The starting design was a helical minibinder of 63 residues for which no reliable pose was predicted on its target, the plasmid mobilization relaxosome protein MobC from Pseudonocardiaceae. All structures and effects on binding were computed, not measured.

Target sequence: MTTTRRRERLDGERRTERTGPIDWAPSELAVIEAAADARGQASTTFIAKAALAVASGRYRVTADAEGHGFNAEQVALLRQAVEQQMHLRRLLANATGSLNQLAAGANSGNPPTAAALDAARQYLLNQIAENDRVTALLLDLVDPE

Starting design: DILEEIAEYVRKNDNDDEVIEYLEEALEEEDDDFNKEYIKLLIKLHKFRRGAKKIKKIIEKLQ

Predicted complex (target, then binder):
């Protein structure tokens, strides 16, 4: 079993405080229970996580009565993008290590051309900047401030 | 020089999959340790470029 073990906040703080009961319309509760069930969560856990996500700015909730947050398909796309971004961060870290090895190899008597090393460094710097831009775009979608 | 030949091919070809395949084949045939590491670095950077394009397409779908 690999599920959550404790009711903790994002910062690892234990949940020791209670808010009072919340009344729902039957149709509201049905939607909430279905969403919690789809995620394998108790309804109270789902509610707490959703409220914290909104309060912390993780999801945008419009003031419009229609509530134009992300639908399930859009959330799946966002998840894919975040997972890909994490993969790309690891790829850039690996590339940085490779550049460092190239520089070290130049000192061991097998010198590269200065132009080849400079080109690789500039390309890596450009990709790091692009990674920052993509990260900012993703964060703006999730937590627009 | 082999690194110049590689750079020329990569500059002329905008298709990330073709560039990565070319680089992987060049890596397989290369014997020089420095050239191998340089080719490996280019593969990583072009894989990054390919992945970044995928993320941008996803962002476009969300807008």
């Amino acid at each position: 079993m690999t599920t959550t073990r404790r009711r903790e906040r994002l910062d690892g703080e234990r949940r020791t405080e209670r808010t009072g009961p919340i009344d729902w319309a039957p149709s509201e509760l049905a939607v909430i229970e279905a969403a919690a069930d789809a995620r394998g969560q108790a309804s109270t856990t789902f509610i707490a996580k959703a409220a914290l996500a909104v309060a912390s700015g993780r999801y945008r909730v419009t003031a419009d009565a229609e509530g134009h947050g992300f639908n399930a398909e859009q959330v799946a796309l966002l998840r894919q993008a975040v997972e890909q971004q994490m993969h790309l961060r690891r790829l850039l870290a690996n590339a940085t290590g490779s550049l460092n090895q190239l520089a070290a190899g130049a000192n061991s008597g097998n010198p590269p051309t200065a132009a080849a090393l400079d080109a690789a460094r500039q390309y890596l710097l450009n990709q790091i900047a692009e990674n920052d831009r993509v990260t900012a775009l993703l964060l703006d979608l999730v937590d627009p401030e | 020089d082999i690194l110049e030949e590689i750079a020329e091919y990569v500059r002329k070809n905008d298709n990330d999959d073709e560039v990565i395949e070319y680089l992987e084949e060049a890596l397989e045939e290369e014997d020089d340790d420095f050239n191998k590491e340089y080719i490996k670095l280019l593969i990583k950077l072009h894989k990054f470029r390919r992945g970044a394009k995928k993320i941008k397409k996803i962002i476009e779908k969300l807008q």

## Candidate 1

The change p.Gly51Ser added a small polar side chain to the binder's third helix, where glycine had no assignable target contact. It was expected to hurt binding. The pose remained uncertain, and the starting design stayed the current lead.

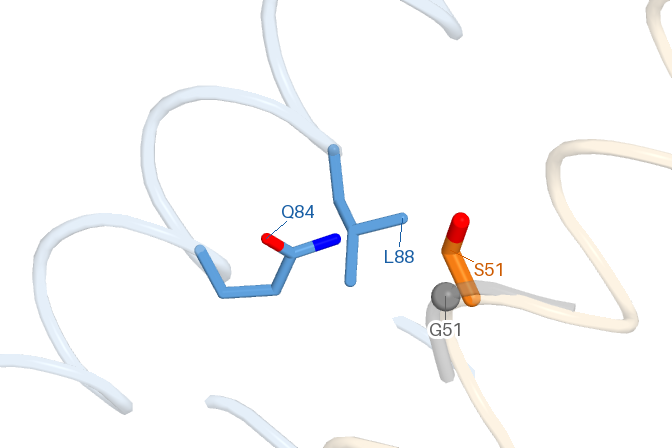
The p.Gly51Ser site, with the old residue in gray, the new in orange and target Gln84 and Leu88 in blue. In every panel, a dashed line is a polar contact in that particular model; some don't hold up in repeat predictions, and the text doesn't count them.

## Candidate 2

With p.Leu41Ile, a third-helix leucine of unknown contacts became its beta-branched isomer. This was expected to hurt and was dropped. No clear pose emerged, although isoleucine's lower helix propensity may have contributed.

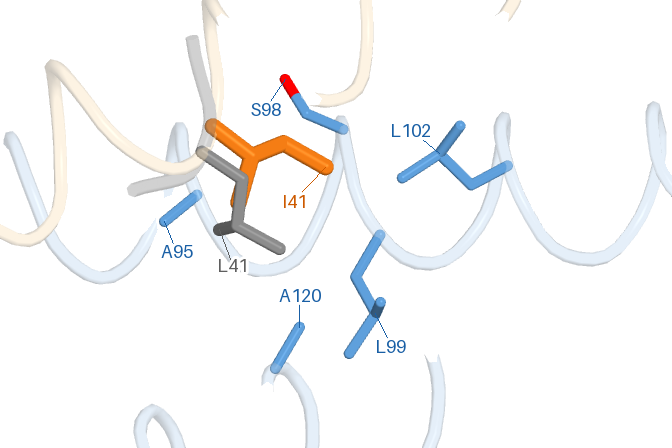
The p.Leu41Ile site with target Ala95, Ser98, Leu99, Leu102 and Ala120.

## Candidate 3

In the first helix, p.Ala7Ser added a hydroxyl to a residue with no established target partner. Expected to hurt, it was set aside. Placement was still unreliable; serine possibly supported the helix less well than alanine.

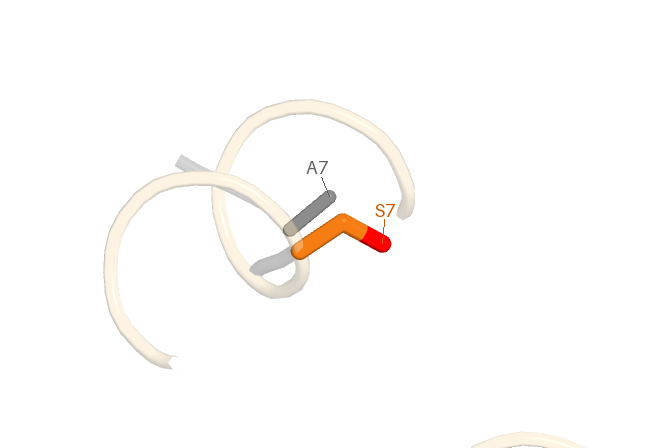
The p.Ala7Ser site, with the old binder overlaid on the new pose and no target residue near enough to draw.

## Candidate 4

The change p.Phe48Glu replaced a third-helix aromatic ring, its contacts unresolved, with a carboxylate. Predicted binding suffered, so phenylalanine stayed. Without a dependable pose, contacts could not explain why.

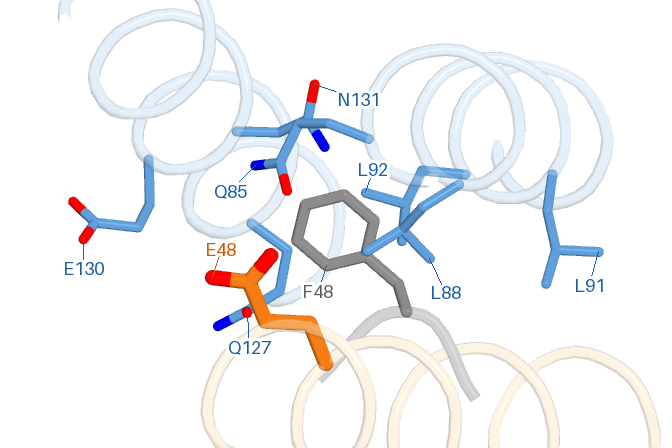
The p.Phe48Glu site with target residues including Leu88, Leu92, Gln127 and Glu130.

## Candidate 5

Binder Tyr38, in the third helix, had no defined partner when p.Tyr38Leu removed its ring and hydroxyl. The candidate was expected to hurt binding and was discarded. Its uncertain pose left open which feature mattered.

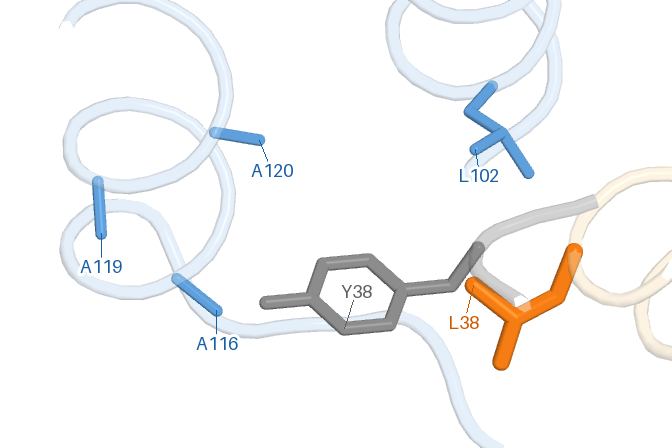
The p.Tyr38Leu site with target Leu102, Ala116, Ala119 and Ala120.

## Candidate 6

Next, p.Glu37Phe exchanged a third-helix acid of undetermined contacts for a hydrophobic ring. The expectation was that it would hurt, and glutamate was retained. No trustworthy interface appeared to account for this.

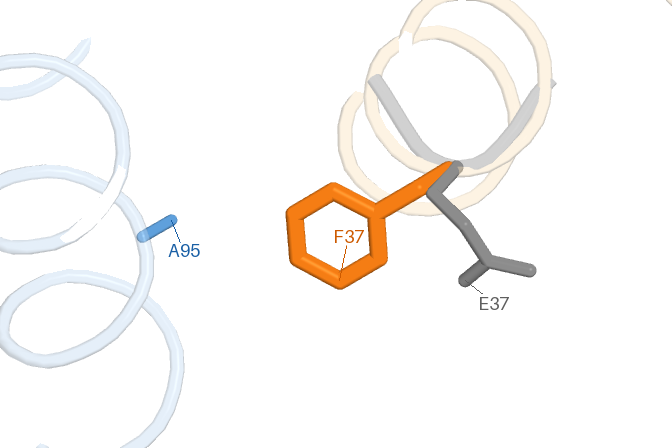
The p.Glu37Phe site with target Ala95, the old binder overlaid on the new pose.

## Candidate 7

Near the end of the third helix, p.Leu62Ser put a small polar residue in place of a leucine with no settled contacts. It was expected to hurt and went no further. The pose stayed unresolved, so lost hydrophobic surface was only a possible cause.

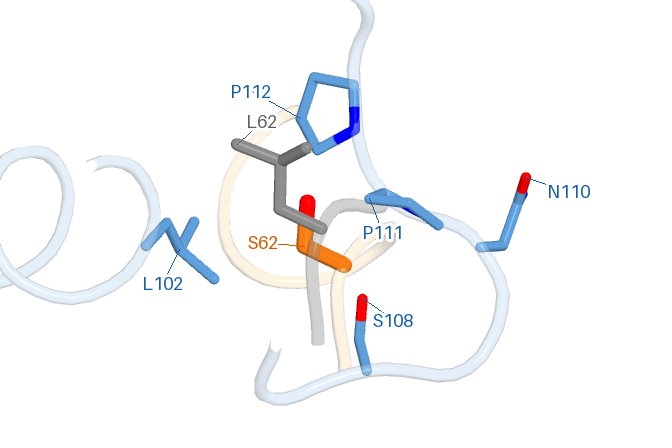
The p.Leu62Ser site with target residues including Leu102, Asn110 and Pro112, the old binder overlaid on the new pose.

## Candidate 8

The change p.Gly51Ala added a methyl group to the third-helix glycine, still without known partners. Like serine, alanine was expected to hurt and was rejected. Neither gave a clear pose, but since alanine favors helices, helix propensity was probably not the limitation here.

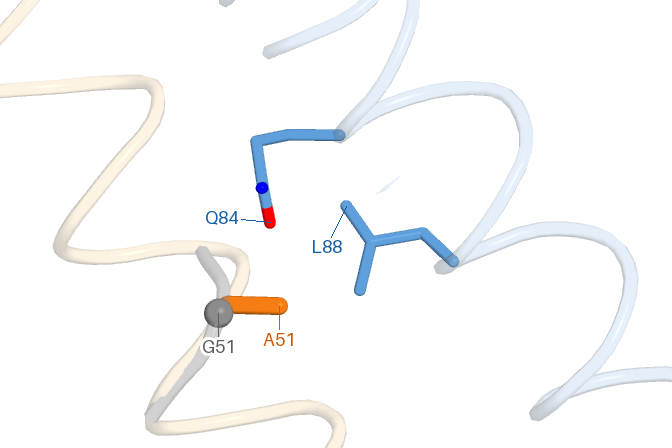
The p.Gly51Ala site with target Gln84 and Leu88.

## Candidate 9

Through p.Leu41His, a polar ring replaced the third-helix leucine, whose contacts remained undefined. Histidine was expected to hurt, and leucine stayed. Although the pose was uncertain, this and the isoleucine result suggested a preference for leucine's shape or helix-forming tendency.

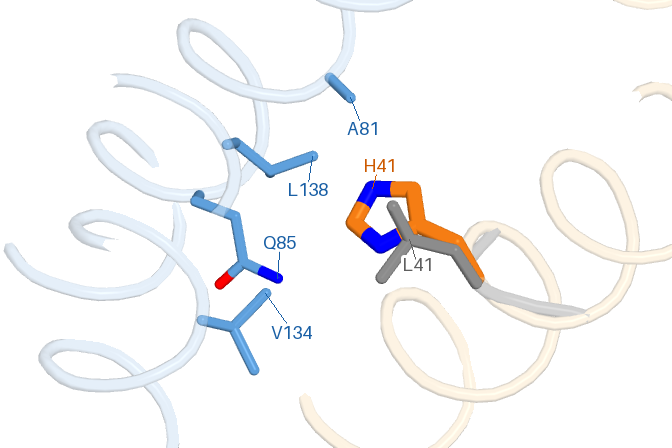
The p.Leu41His site with target Ala81, Gln85, Val134 and Leu138, the old binder overlaid on the new pose.

## Candidate 10

One helical turn along, p.Leu45Ala shortened another leucine lacking assignable contacts. The truncation was expected to hurt, leaving the starting design as the current lead. No reliable pose was available to explain the loss.

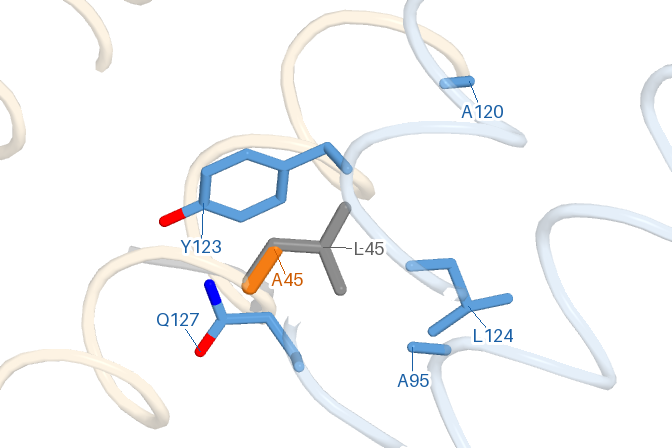
The p.Leu45Ala site with target residues including Tyr123, Leu124 and Gln127.

## Candidate 11

The change p.His46Ala removed an imidazole ring of unknown contacts from the third helix. It was expected to help greatly, and this candidate became the current lead. The binder now took a defined pose, with Ala46 just grazing target Tyr123. So slight a contact hardly explained the gain. Histidine may have obstructed the approach to Tyr123, or alanine may have steadied the helix.

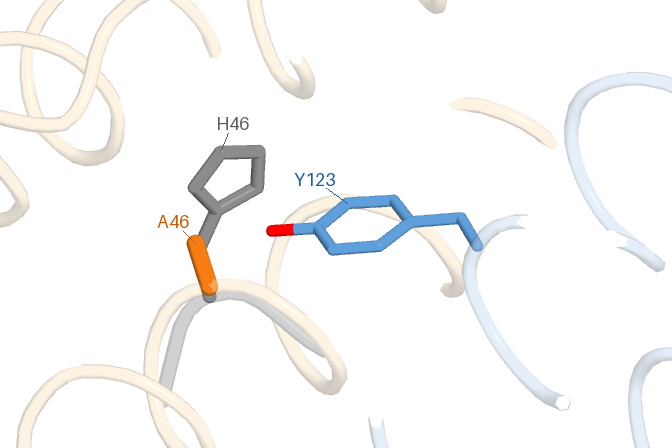
The p.His46Ala site with target Tyr123.

## Candidate 12

Early in the third helix, p.Phe34Asp substituted a short acid for a ring that rested against target Leu102 and Pro112. Expected to help, the change was carried forward alongside p.His46Ala. Asp34 hydrogen-bonded to target Asn107 and the backbone of Asn110, also lying against the latter residue. Elsewhere, binder Asp1 gained contact with target Thr113, and binder Tyr38 with target Pro112. A compact hydrogen-bond acceptor probably suited this polar target loop better than a bulky ring.

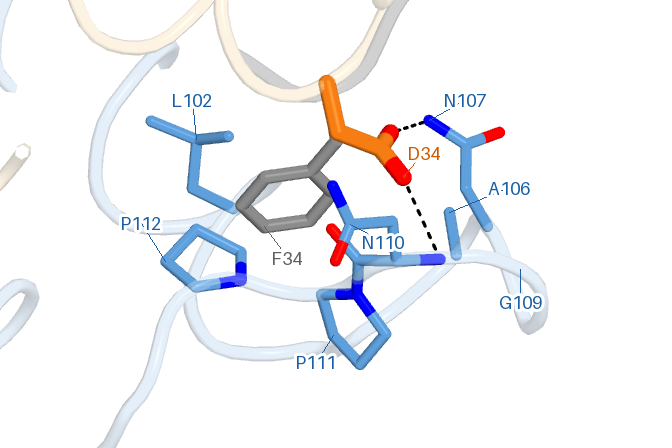
The p.Phe34Asp site with target residues including Leu102, Asn107, Asn110 and Pro112.

## Candidate 13

The change p.Leu42Ala trimmed a third-helix leucine that leaned on target Tyr123. This was expected to hurt severely, and the current lead was kept. The binder could no longer be placed reliably, suggesting that leucine's hydrophobic contact with the ring helped anchor it and that alanine was too short to substitute.

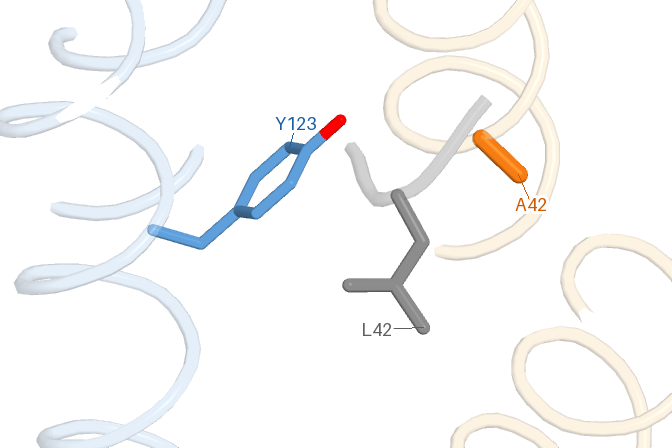
The p.Leu42Ala site with target Tyr123.

## Candidate 14

In p.Phe48His, imidazole replaced a third-helix phenyl ring nestled among target Leu88, Leu92, Gln127, Glu130 and Asn131. The exchange was expected to help and joined the current lead. His48 kept all these contacts except Glu130 and added hydrogen bonds to Gln127 and Asn131, while the backbone of binder Arg49 also bonded to Gln127. This partly polar patch seemed to favor a ring able both to pack and to hydrogen-bond. Polarity alone may not suffice, since glutamate had fared poorly, albeit in the starting design.

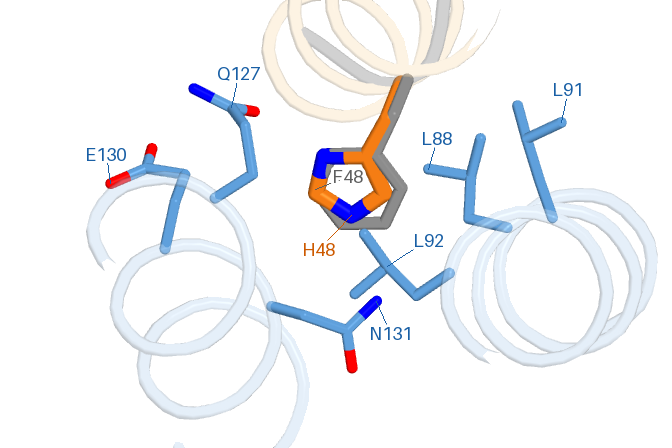
The p.Phe48His site with target residues including Leu88, Leu92, Gln127 and Asn131.

## Candidate 15

At the binder's N-terminus, p.Asp1Leu replaced a loop residue that touched and hydrogen-bonded to target Thr113. It was expected to make little difference and was not adopted. Leu1 found no lasting partner, and a hydrogen bond from the binder's Ala46 backbone to target Tyr123 disappeared. These interactions apparently contributed little.

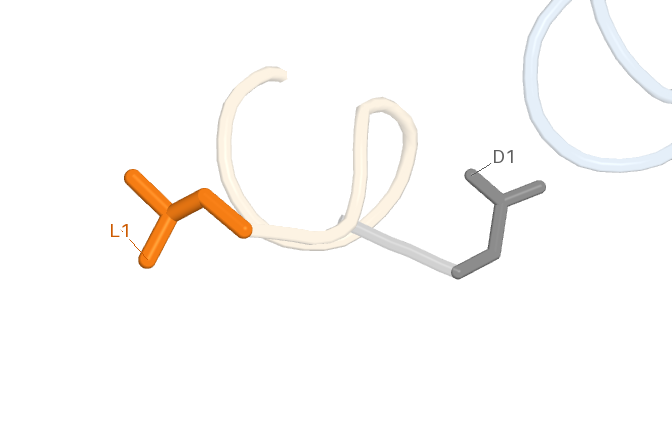
The p.Asp1Leu site, with the old binder overlaid on the new pose and no target residue near enough to draw.

## Candidate 16

The change p.Glu37Tyr enlarged a third-helix residue that only brushed target Leu102 and Asn107. Expected neither to help nor to hurt, it left the current lead in place. Tyr37 lay against target Ser98, Gln101 and Leu102 and hydrogen-bonded to Gln101. The added contacts did not explain the neutral result; the cost of desolvating polar groups may have offset them.

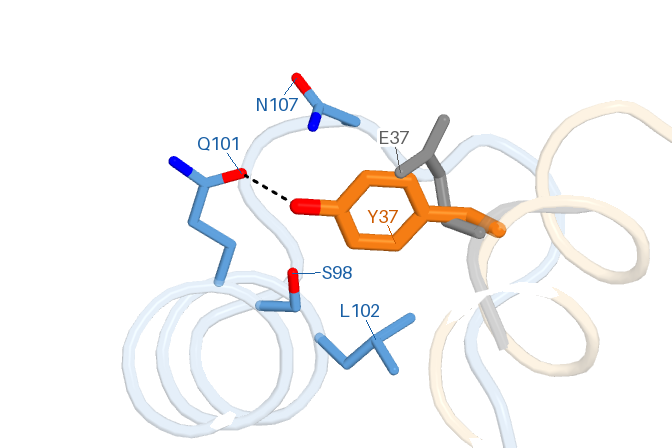
The p.Glu37Tyr site with target Ser98, Gln101, Leu102 and Asn107.

## Candidate 17

With p.Ala52Leu, a longer side chain replaced a third-helix alanine that scarcely reached target Leu88, Glu130 and Val134. Predicted binding was essentially unchanged, so alanine was kept. Leu52 packed against those residues and Asn131, and binder Asp34 gained contact with target Ser108. However, binder Leu45 lost contact with target Gln127, and the binder's Ala46 backbone lost its bond to target Tyr123. Gains and losses plausibly cancelled.

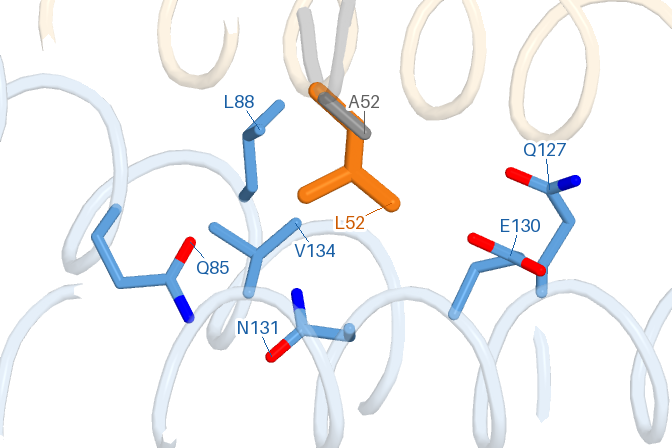
The p.Ala52Leu site with target residues including Leu88, Glu130, Asn131 and Val134.

## The resulting interface

The best design was candidate 14, combining p.His46Ala, p.Phe34Asp and p.Phe48His. Together these changes were expected to help greatly relative to the start, and the interface was predicted with confidence.

Final design: DILEEIAEYVRKNDNDDEVIEYLEEALEEEDDDDNKEYIKLLIKLAKHRRGAKKIKKIIEKLQ

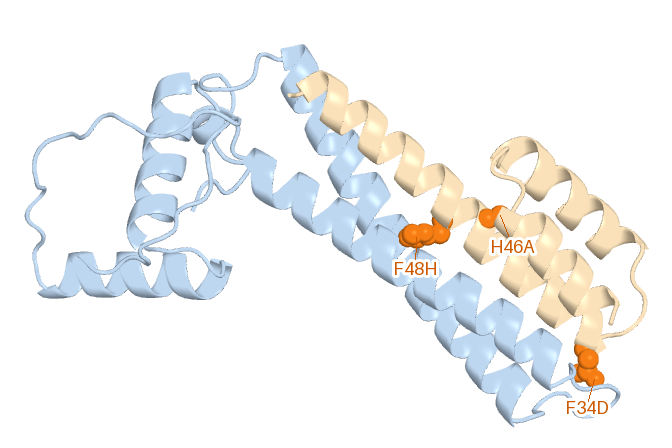
The final complex, with the target pale blue, the binder pale orange and the changed side chains Asp34, Ala46 and His48 as orange spheres.

The predictions favored a long third helix presenting hydrophobic side chains to the target's helices. Binder Tyr38 met target Leu102, Pro112, Ala116 and Ala120, and hydrogen-bonded to the Ala116 backbone. Binder Leu41 covered target Ala95 and Leu99, while binder Leu42 and Leu45, with first-helix Val10 and Arg11, gathered around target Tyr123. Farther along, binder Ile55, Ile58, Ile59 and Leu62 lined a target surface including Leu77, Val134, Leu138 and Leu141. Binder Lys44 added hydrogen bonds to target Asn94 and Ser98, and binder Lys56 a salt bridge to target Glu130, though neither lysine was varied.

On this framework, the predictions favored a small residue at binder position 46, a short hydrogen-bond acceptor at 34, finally bonded to the backbone of target Gly109 and Asn110, and a polar ring at 48. Larger side chains at 37 or 52 added contacts without predicted benefit. The clearest thing to avoid was shortening binder Leu42. More tentatively, because the evidence came from uncertain poses, the predictions favored keeping binder Ala7, Tyr38, Leu41, Leu45, Gly51 and Leu62, and avoiding phenylalanine at 37 and glutamate at 48.